# Reading the interface between a nanobody and an ABM domain

The target is an ABM domain-containing protein from Actinomycetes, and the sequence shown may be just one domain of it. The site covers a helical stretch, its connecting loops and a neighbouring strand. The binder is a nanobody, with three variable loops (CDR1 to CDR3) on a framework. Structures and effects all came from computation, and none was measured in an experiment.

Target: MSAEASKGEVVVVTRFKVDPANIEELKAKHDSLVSALRPVASGPREAELGRVDDQTWAVVWRWDTAEQLRTAQQNAQSIPEVAAAFALISDVSGEAVEVAQRV

Starting nanobody: QVQLQESGGGLVQAGESLRLSCAASGGISSIGVMGWFRQAPGKEREFVASILWRNGATYAMDFVKGRFTISRDNSKNTLYLQMNSLKPEDTAVYYCAALLFSAARARDYAKQYWGQGTQVTVSS

Predicted complex (target, then binder):
């Protein structure tokens, strides 16, 4: 989908450690987590999982509105896929970034 | 921000039980999931069990099913691990961890916090 920056659009970048042996399971759990979130939060619109180094990976989730992100946060406490992802990763740190410009 | 304070570790004989506790304070309204990990000497830290904070659903590794039970008391903001039928292989430092989800615009939208660890030693 072609995306144009709009008011309220948010990108969340979350970094974490993961055992390299678990990368295929991480990909599967990420897919499952995003699939579980979309019906309840109407997002994320886009979700990418990427490698920073052998042990450090990141997800980049794009949300059309901060309200959708807030809904996802409120529901995270009830989504079993969150507990499954928690088992695979450590040193989790994420930031929400309000989009100001898209060129 | 949350502070996690663990207690309940110690030295026990094989076959005995221990109950670990982890009290959470600070940003407790943001807790999404809490869990236990352990690290035996010379090994990587490994996941034991987790619990979704709001609804209490649990997820645990096969090696502890039937012997360990994770639970929480939301009124005391405390996570528990009941460990029964302990074996020497369960000897490790046990860590409490929490994953918090902050309010939308917060810089720390998602952040994992750790307790100090509590030693469990099981002798035969």
């Amino acid at each position: 989908m072609s995306a144009e920056a709009s008011k309220g659009e948010v990108v969340v970048v979350t970094r974490f450690k993961v055992d390299p042996a678990n990368i295929e399971e991480l990909k599967a759990k990420h897919d499952s987590l995003v699939s579980a979130l979309r019906p309840v939060a109407s997002g994320p619109r886009e979700a990418e999982l990427g490698r920073v180094d052998d042990q450090t990976w990141a997800v980049v989730w794009r949300w059309d509105t901060a309200e959708q992100l807030r809904t996802a946060q409120q529901n995270a406490q009830s989504i079993p896929e969150v507990a499954a992802a928690f088992a695979l990763i450590s040193d989790v740190s994420g930031e929400a970034v309000e989009v100001a410009q898209r060129v | 921000q949350v502070q996690l304070q663990e207690s309940g570790g110690g030295l026990v004989q094989a076959g005995e039980s221990l109950r670990l506790s982890c009290a959470a304070s600070g940003g407790i309204s943001s807790i999404g999931v809490m869990g236990w990990f352990r690290q035996a000497p010379g090994k990587e830290r490994e996941f034991v069990a987790s619990i979704l904070w709001r609804n209490g659903a649990t997820y645990a590794m096969d090696f502890v099913k039937g012997r360990f039970t994770i639970s929480r008391d939301n009124s005391k903001n405390t996570l528990y691990l009941q460990m029964n039928s302990l074996k020497p292989e369960d000897t490790a430092v046990y860590y409490c961890a929490a994953l918090l989800f902050s309010a939308a615009r917060a810089r720390d939208y998602a952040k994992q916090y750790w307790g100090q660890g509590t030693q469990v030693t099981v002798s035969s």

Residues are numbered sequentially along each chain, without an antibody numbering scheme. Every change was made in the nanobody, and each variant was built on the running best and compared with it.

In the starting model, the binder's Val33, Phe37, Ser50 and Leu99 gathered around target Phe86. CDR2 covered the region of target Gln77, while CDR3 ran alongside the target's strand, pairing with its backbone at Gly94.

## CDR3 and the target's strand

With Gly35→Asp + Ser102→Glu + Tyr109→Met, predicted affinity was far lower. In CDR3, Ser102 had made a backbone hydrogen bond to target Gln73, and Tyr109 had rested against target Val12 and Leu69. Gly35 had sat at the edge of target Phe86, a greasy neighbour that may suit a charged aspartate poorly. The variant could not be placed reliably on the target, so its contacts offered no explanation.

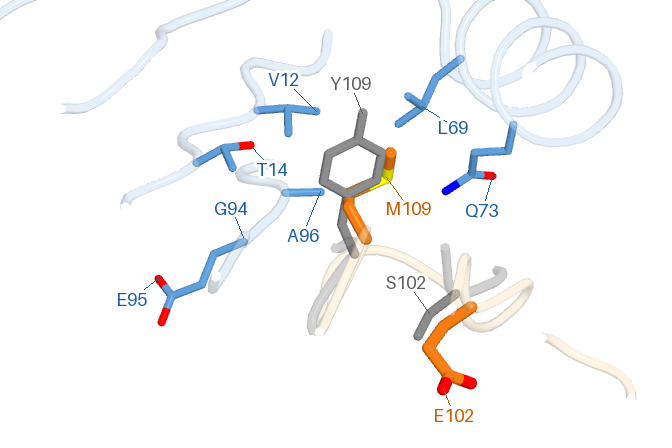
Tyr109→Met and Ser102→Glu near target Val12, Leu69, Gln73 and Gly94, with old side chains in gray, new ones in orange and target residues in blue. In every panel, a dashed line is a polar contact in that particular model; only those that persist from model to model count as bonds in the text.

Gly32→Ile + Ala106→Arg + Lys111→Arg gave higher predicted affinity. All three positions had only grazed the target. Now Ile32 in CDR1 leaned on target Ala76 and Gln77, Arg106 formed a salt bridge with target Glu98 and a backbone hydrogen bond with Ala96, and Arg111 hydrogen-bonded to target Ser93. Longer side chains apparently reached unused surface, though their separate shares were unknown. This variant became the running best.

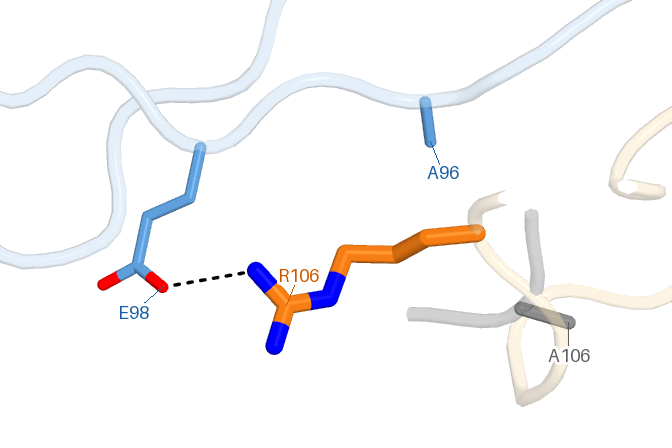
Ala106→Arg beside target Ala96 and Glu98.

For Arg54→Lys + Phe101→Ser + Arg111→Tyr, predicted affinity was much lower. Arg54 in CDR2 had hydrogen-bonded to target Gln77, Phe101 had covered target Gln73 and Ala76, and Arg111 had reached target Ser93. Serine cannot replace a ring's surface, and neither lysine nor tyrosine offers arginine's spread of hydrogen-bond donors. Any of these could have mattered, but no dependable model of the complex emerged.

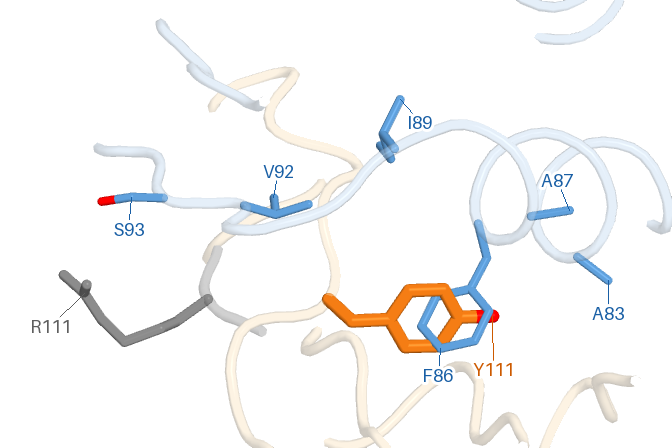
Arg111→Tyr, overlaid on the earlier design's pose, with target Phe86, Val92 and Ser93.

## The helical face and its borders

Predicted affinity was higher with Val33→Ile + Leu52→Phe. Ile33 kept valine's contacts with target Ala83 and Phe86. Phe52 stayed against target Gln77, Val82 and Ala83, giving up leucine's contacts with Ser78 and Ile79. Nearby, the binder's Trp53 and Asn55 gained hydrogen bonds to target Gln77, and framework Trp114 gained one to target Asp91. The larger hydrophobic side chains may have seated the loops better, and both were carried forward in the new running best.

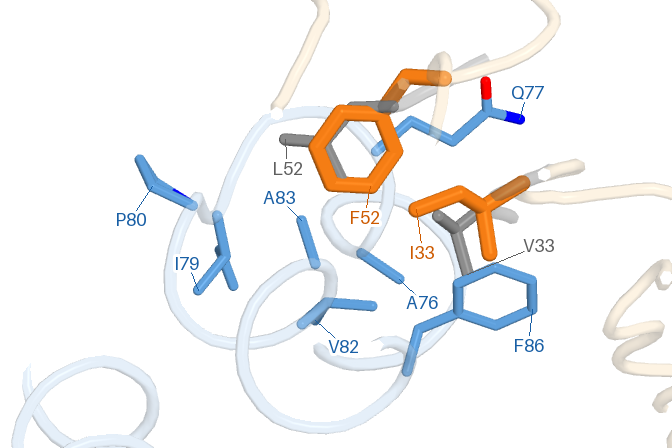
Leu52→Phe and Val33→Ile against target Gln77, Val82, Ala83 and Phe86.

Ile32→Ser + Arg106→His + Gln112→Asp left predicted affinity about the same. Ser32 scarcely reached target Gln77. His106 lost the salt bridge but still touched target Glu98 and paired with the backbone of Ala96. Asp112 retained hydrogen bonds to the backbone of target Asp91 and Val92, while bringing its negative charge close to that of Asp91. The contacts did not explain why these apparent costs had so little effect, and the running best stayed.

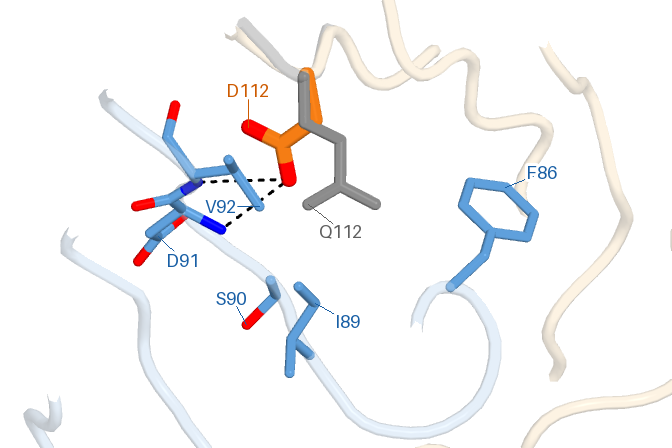
Gln112→Asp near target Ser90, Asp91 and Val92.

The variant Gly35→Arg + Tyr59→Arg + Phe101→Tyr had far lower predicted affinity. Arg35 hydrogen-bonded to the backbone of target Phe86 and Ile89, but the binder's Phe37 lost its contact with Phe86. Arg59 in CDR2 gave up tyrosine's contact with target Ala83 and approached the like charge of target Lys29. Tyr101 no longer reached target Ala76. Crowding and repulsion may have outweighed the new bonds.

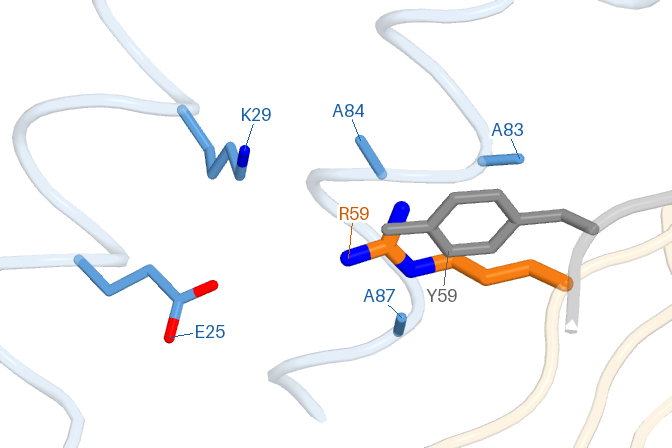
Tyr59→Arg with target Lys29, Ala83, Ala84 and Ala87.

Predicted affinity was essentially unchanged by Arg54→Asn + Ala103→Pro + Ala110→Val, which was not kept. Asn54 preserved the backbone hydrogen bond to target Gln77 and lay against that residue. Pro103 lost only a glancing contact with target Gln73. Val110 kept its backbone pairing with target Gly94 and added packing there. The binder's Arg106 lost its salt bridge to target Glu98, again suggesting that this charge pair was not essential.

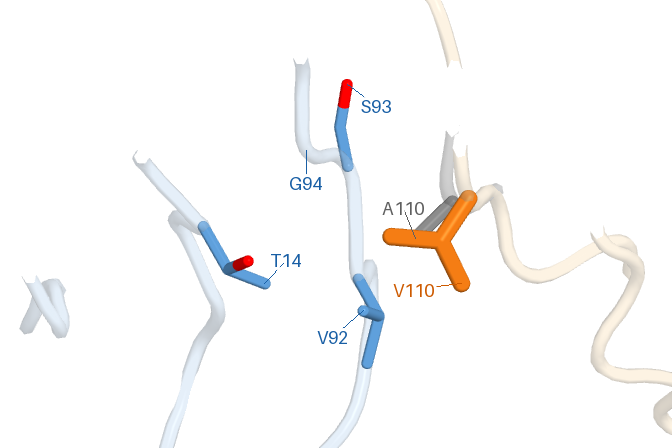
Ala110→Val beside target Val92, Ser93 and Gly94.

Ser30→Asn + Ile33→Leu + Tyr109→Leu made little difference to predicted affinity. Position 30 in CDR1 stayed clear of the target. Leu33 held on to target Ala83 and Phe86 and also reached Val82. Leu109 lost target Ala96 but kept tyrosine's contacts with Val12, Leu69 and Glu95, along with the backbone bond to Gly94. An aromatic ring seemed unnecessary there, and the running best was retained.

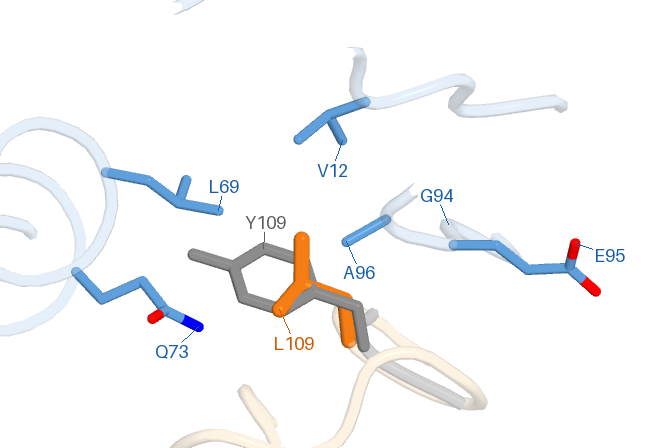
Tyr109→Leu among target Val12, Leu69, Gly94 and Glu95.

## The loops around target Gln77

With Ile32→Gly + Phe52→Leu + Arg106→Pro, predicted affinity was lower. Gly32 had no side chain to rest on target Gln77. Leu52 covered much the same patch as phenylalanine, but the binder's Trp53 and Arg54 lost their backbone hydrogen bonds to Gln77. Pro106 kept the backbone bond to target Ala96 without the salt bridge. Since that bridge had been lost before at no evident cost, a looser fit around Gln77 seemed the likelier cause.

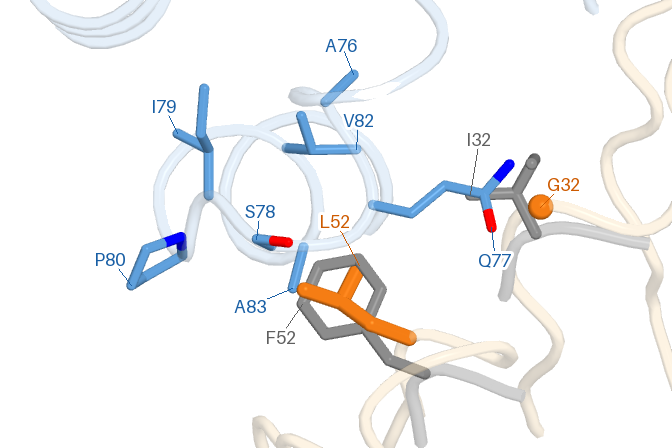
Phe52→Leu and Ile32→Gly around target Gln77, Ser78, Val82 and Ala83.

Ile32→Tyr + Arg54→Asp + Arg111→Gly resulted in much lower predicted affinity. Tyr32 touched target Gln77 and added a hydrogen bond to the backbone of Gln73, but the binder's Phe101 lost its packing against target Gln73 and Ala76. Asp54 drew away from Gln77, and Gly111 could not keep arginine's bond to target Ser93. The added bond evidently did not make up for losses at both ends of the site.

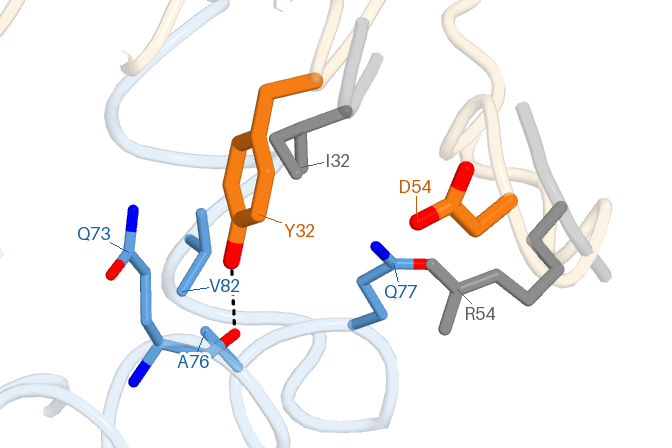
Ile32→Tyr and Arg54→Asp near target Gln73, Ala76 and Gln77.

Predicted affinity was far lower for Ser50→Phe + Phe101→Gln + Arg111→Glu. Phe50 in CDR2 touched target Phe86 as serine had, but the binder's Phe37 and Phe47 both lost contact with it, as though the new ring had crowded them out. Gln101 kept target Gln73 but lost Ala76, and the charge-reversed Glu111 no longer bonded to target Ser93.

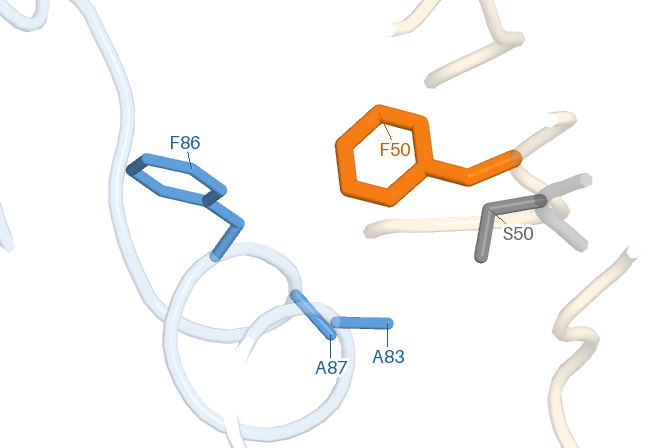
Ser50→Phe next to target Ala83, Phe86 and Ala87.

The pair Phe52→Ser + Arg111→Gly also gave far lower predicted affinity. Ser52 found a hydrogen bond to the backbone of target Gln77 but surrendered the ring's packing against Gln77, Val82 and Ala83. A small polar group probably left this largely hydrophobic patch underfilled. Gly111 again lost the bond to target Ser93, so the drop could not be assigned to position 52 alone.

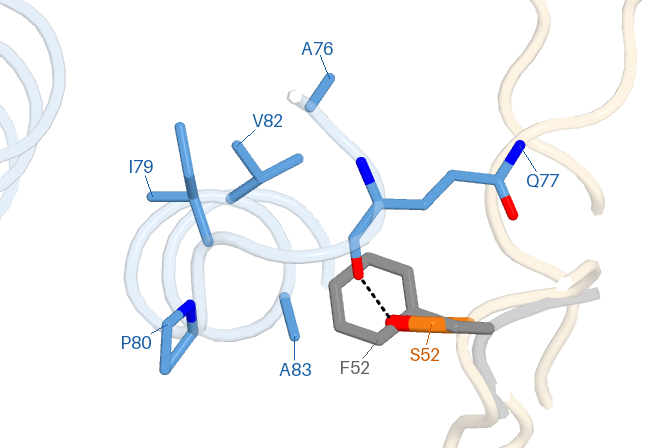
Phe52→Ser facing target Gln77, Val82 and Ala83.

## The CDR3 and CDR2 flanks

Ala104→Glu + Tyr109→Pro + Ala110→Leu produced higher predicted affinity. Glu104 came just within reach of target Arg70 and Gln73. Pro109 kept contact with target Glu95 and Ala96 but left Val12 and Leu69, and Leu110 only skimmed the strand. Both lost their backbone bonds to target Gly94, while the binder's Phe101 spread onto target Leu69 and Ala72. The changed residues' own contacts did not explain the gain, although proline restricts the backbone and may have helped reshape CDR3. This became the running best.

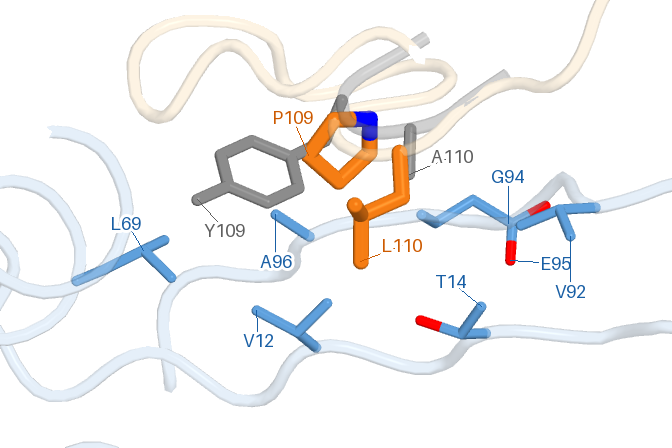
Tyr109→Pro and Ala110→Leu along target Gly94, Glu95 and Ala96, with Val12 and Leu69 nearby.

For Phe52→Trp + Arg54→Ser + Leu110→Pro, predicted affinity was much lower. Trp52 reached target Ala76 and Ile79 but lost Pro80. Ser54 gave up arginine's hydrogen bonds to target Gln74 and Gln77, and the binder's Trp53 and Asn55 lost their bonds to Gln77 too. Pro110, like leucine, made only faint contact. The bulkier ring, the shorter side chain at 54, or both may have unseated CDR2.

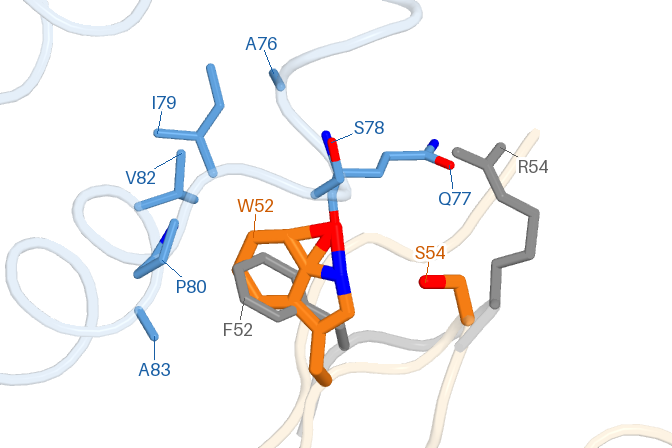
Phe52→Trp and Arg54→Ser around target Ala76, Gln77, Ile79 and Val82.

Gly35→Asp + Asn55→Asp + Arg105→Gln left predicted affinity far lower. Asp35 made no lasting target contact, and the binder's Ile33, Phe37 and Phe47 all came away from target Phe86, consistent with a charge disturbing that cluster. Asp55 lost the hydrogen bond to the backbone of target Gln77, plausibly because it lacks asparagine's amide donor. Position 105 remained at the fringe of target Ala96.

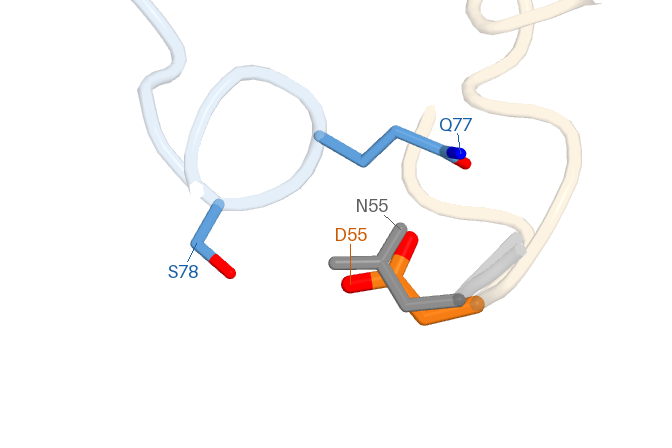
Asn55→Asp beside target Gln77 and Ser78.

Predicted affinity was lower with Ile32→Ser + Ser102→Asp. Ser32 lost isoleucine's contact with target Gln77, and the binder's Trp53 and Arg54 lost their backbone bonds to it, although Asn55 gained one. Asp102, like serine, only brushed target Gln73. Ser32 had been tolerated in an earlier combination, so the cost may have come from the new charge or from the altered CDR3 context.

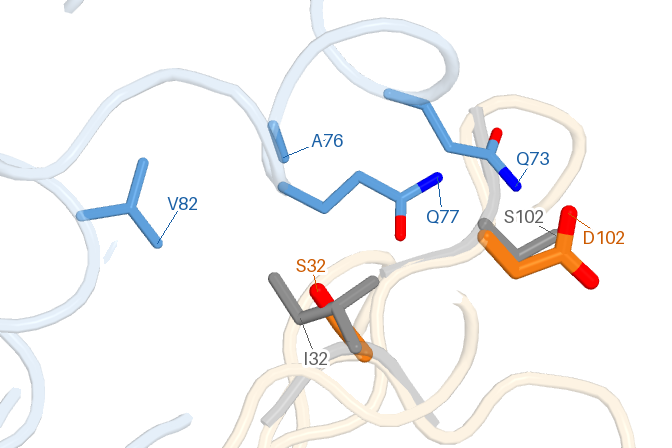
Ile32→Ser and Ser102→Asp near target Gln73, Ala76 and Gln77.

The combination Trp53→His + Glu104→His had lower predicted affinity. His53 in CDR2 kept the backbone hydrogen bond to target Gln77. His104 lost glutamate's faint contact with target Arg70 and Gln73, and the binder's Arg106 no longer lay against target Glu98. Glutamate's attraction to Arg70 may have mattered, but these small shifts did not clearly account for the result.

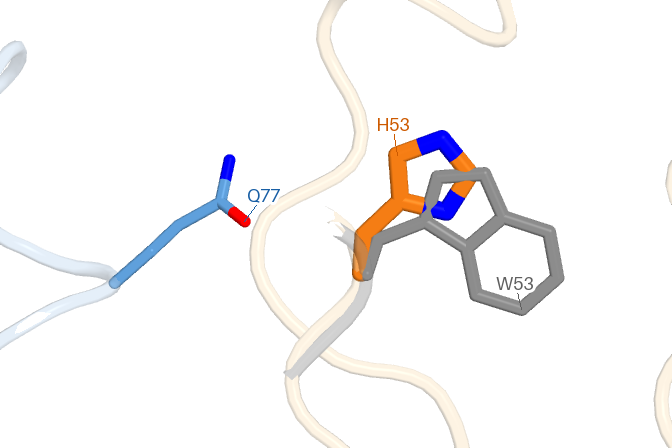
Trp53→His next to target Gln77.

## What this target wants from a binder

The best design overall carried Gly32→Ile + Val33→Ile + Leu52→Phe + Ala104→Glu + Ala106→Arg + Tyr109→Pro + Ala110→Leu + Lys111→Arg. Its predicted affinity was far higher than that of the start, and its interface was modelled with confidence.

Final nanobody: QVQLQESGGGLVQAGESLRLSCAASGGISSIIIMGWFRQAPGKEREFVASIFWRNGATYAMDFVKGRFTISRDNSKNTLYLQMNSLKPEDTAVYYCAALLFSAERRRDPLRQYWGQGTQVTVSS

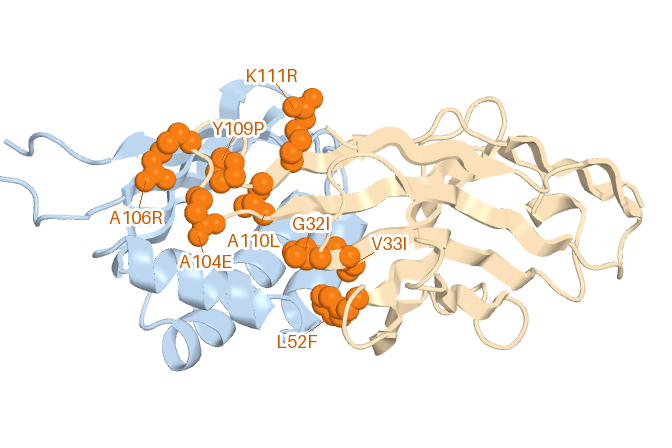
The whole final complex, with the target in pale blue, the binder in pale orange and side chains that differ from the start as orange spheres.

Because changes came in groups, the lessons for single positions remain inferences. The predictions favored a hydrophobic cradle for target Phe86, built from the binder's Ile33, Phe37, Phe47 and Leu99, with small residues at 35 and 50. Around target Gln77, they favored Ile32, Phe52 and hydrogen bonds from binder positions 53 to 55. Position 54 accepted asparagine as well as arginine, and Tyr59 covered target Ala83 and Ala84.

In CDR3, the predictions favored Phe101 across target Leu69, Ala72, Gln73 and Ala76. Along the target's strand and the loop leading into it, the binder's Arg106, Asp108 and Gln112 paired with the backbone of Ala96, Gly94 and Val92, respectively. Positions 106, 109 and 110 tolerated several side chains, with Pro109, Leu110 and Glu104 favored as a set. Arginine was the preferred residue at 111, since every variant that replaced it had far lower predicted affinity.

The predictions argued against charge or bulk at binder position 35, a ring at 50, serine or tryptophan at 52, aspartate at 54 or 55, arginine at 59 near target Lys29, and more polar replacements for Phe101. Above all, they disfavored trading the packing around target Phe86 and Gln77 for an isolated new hydrogen bond.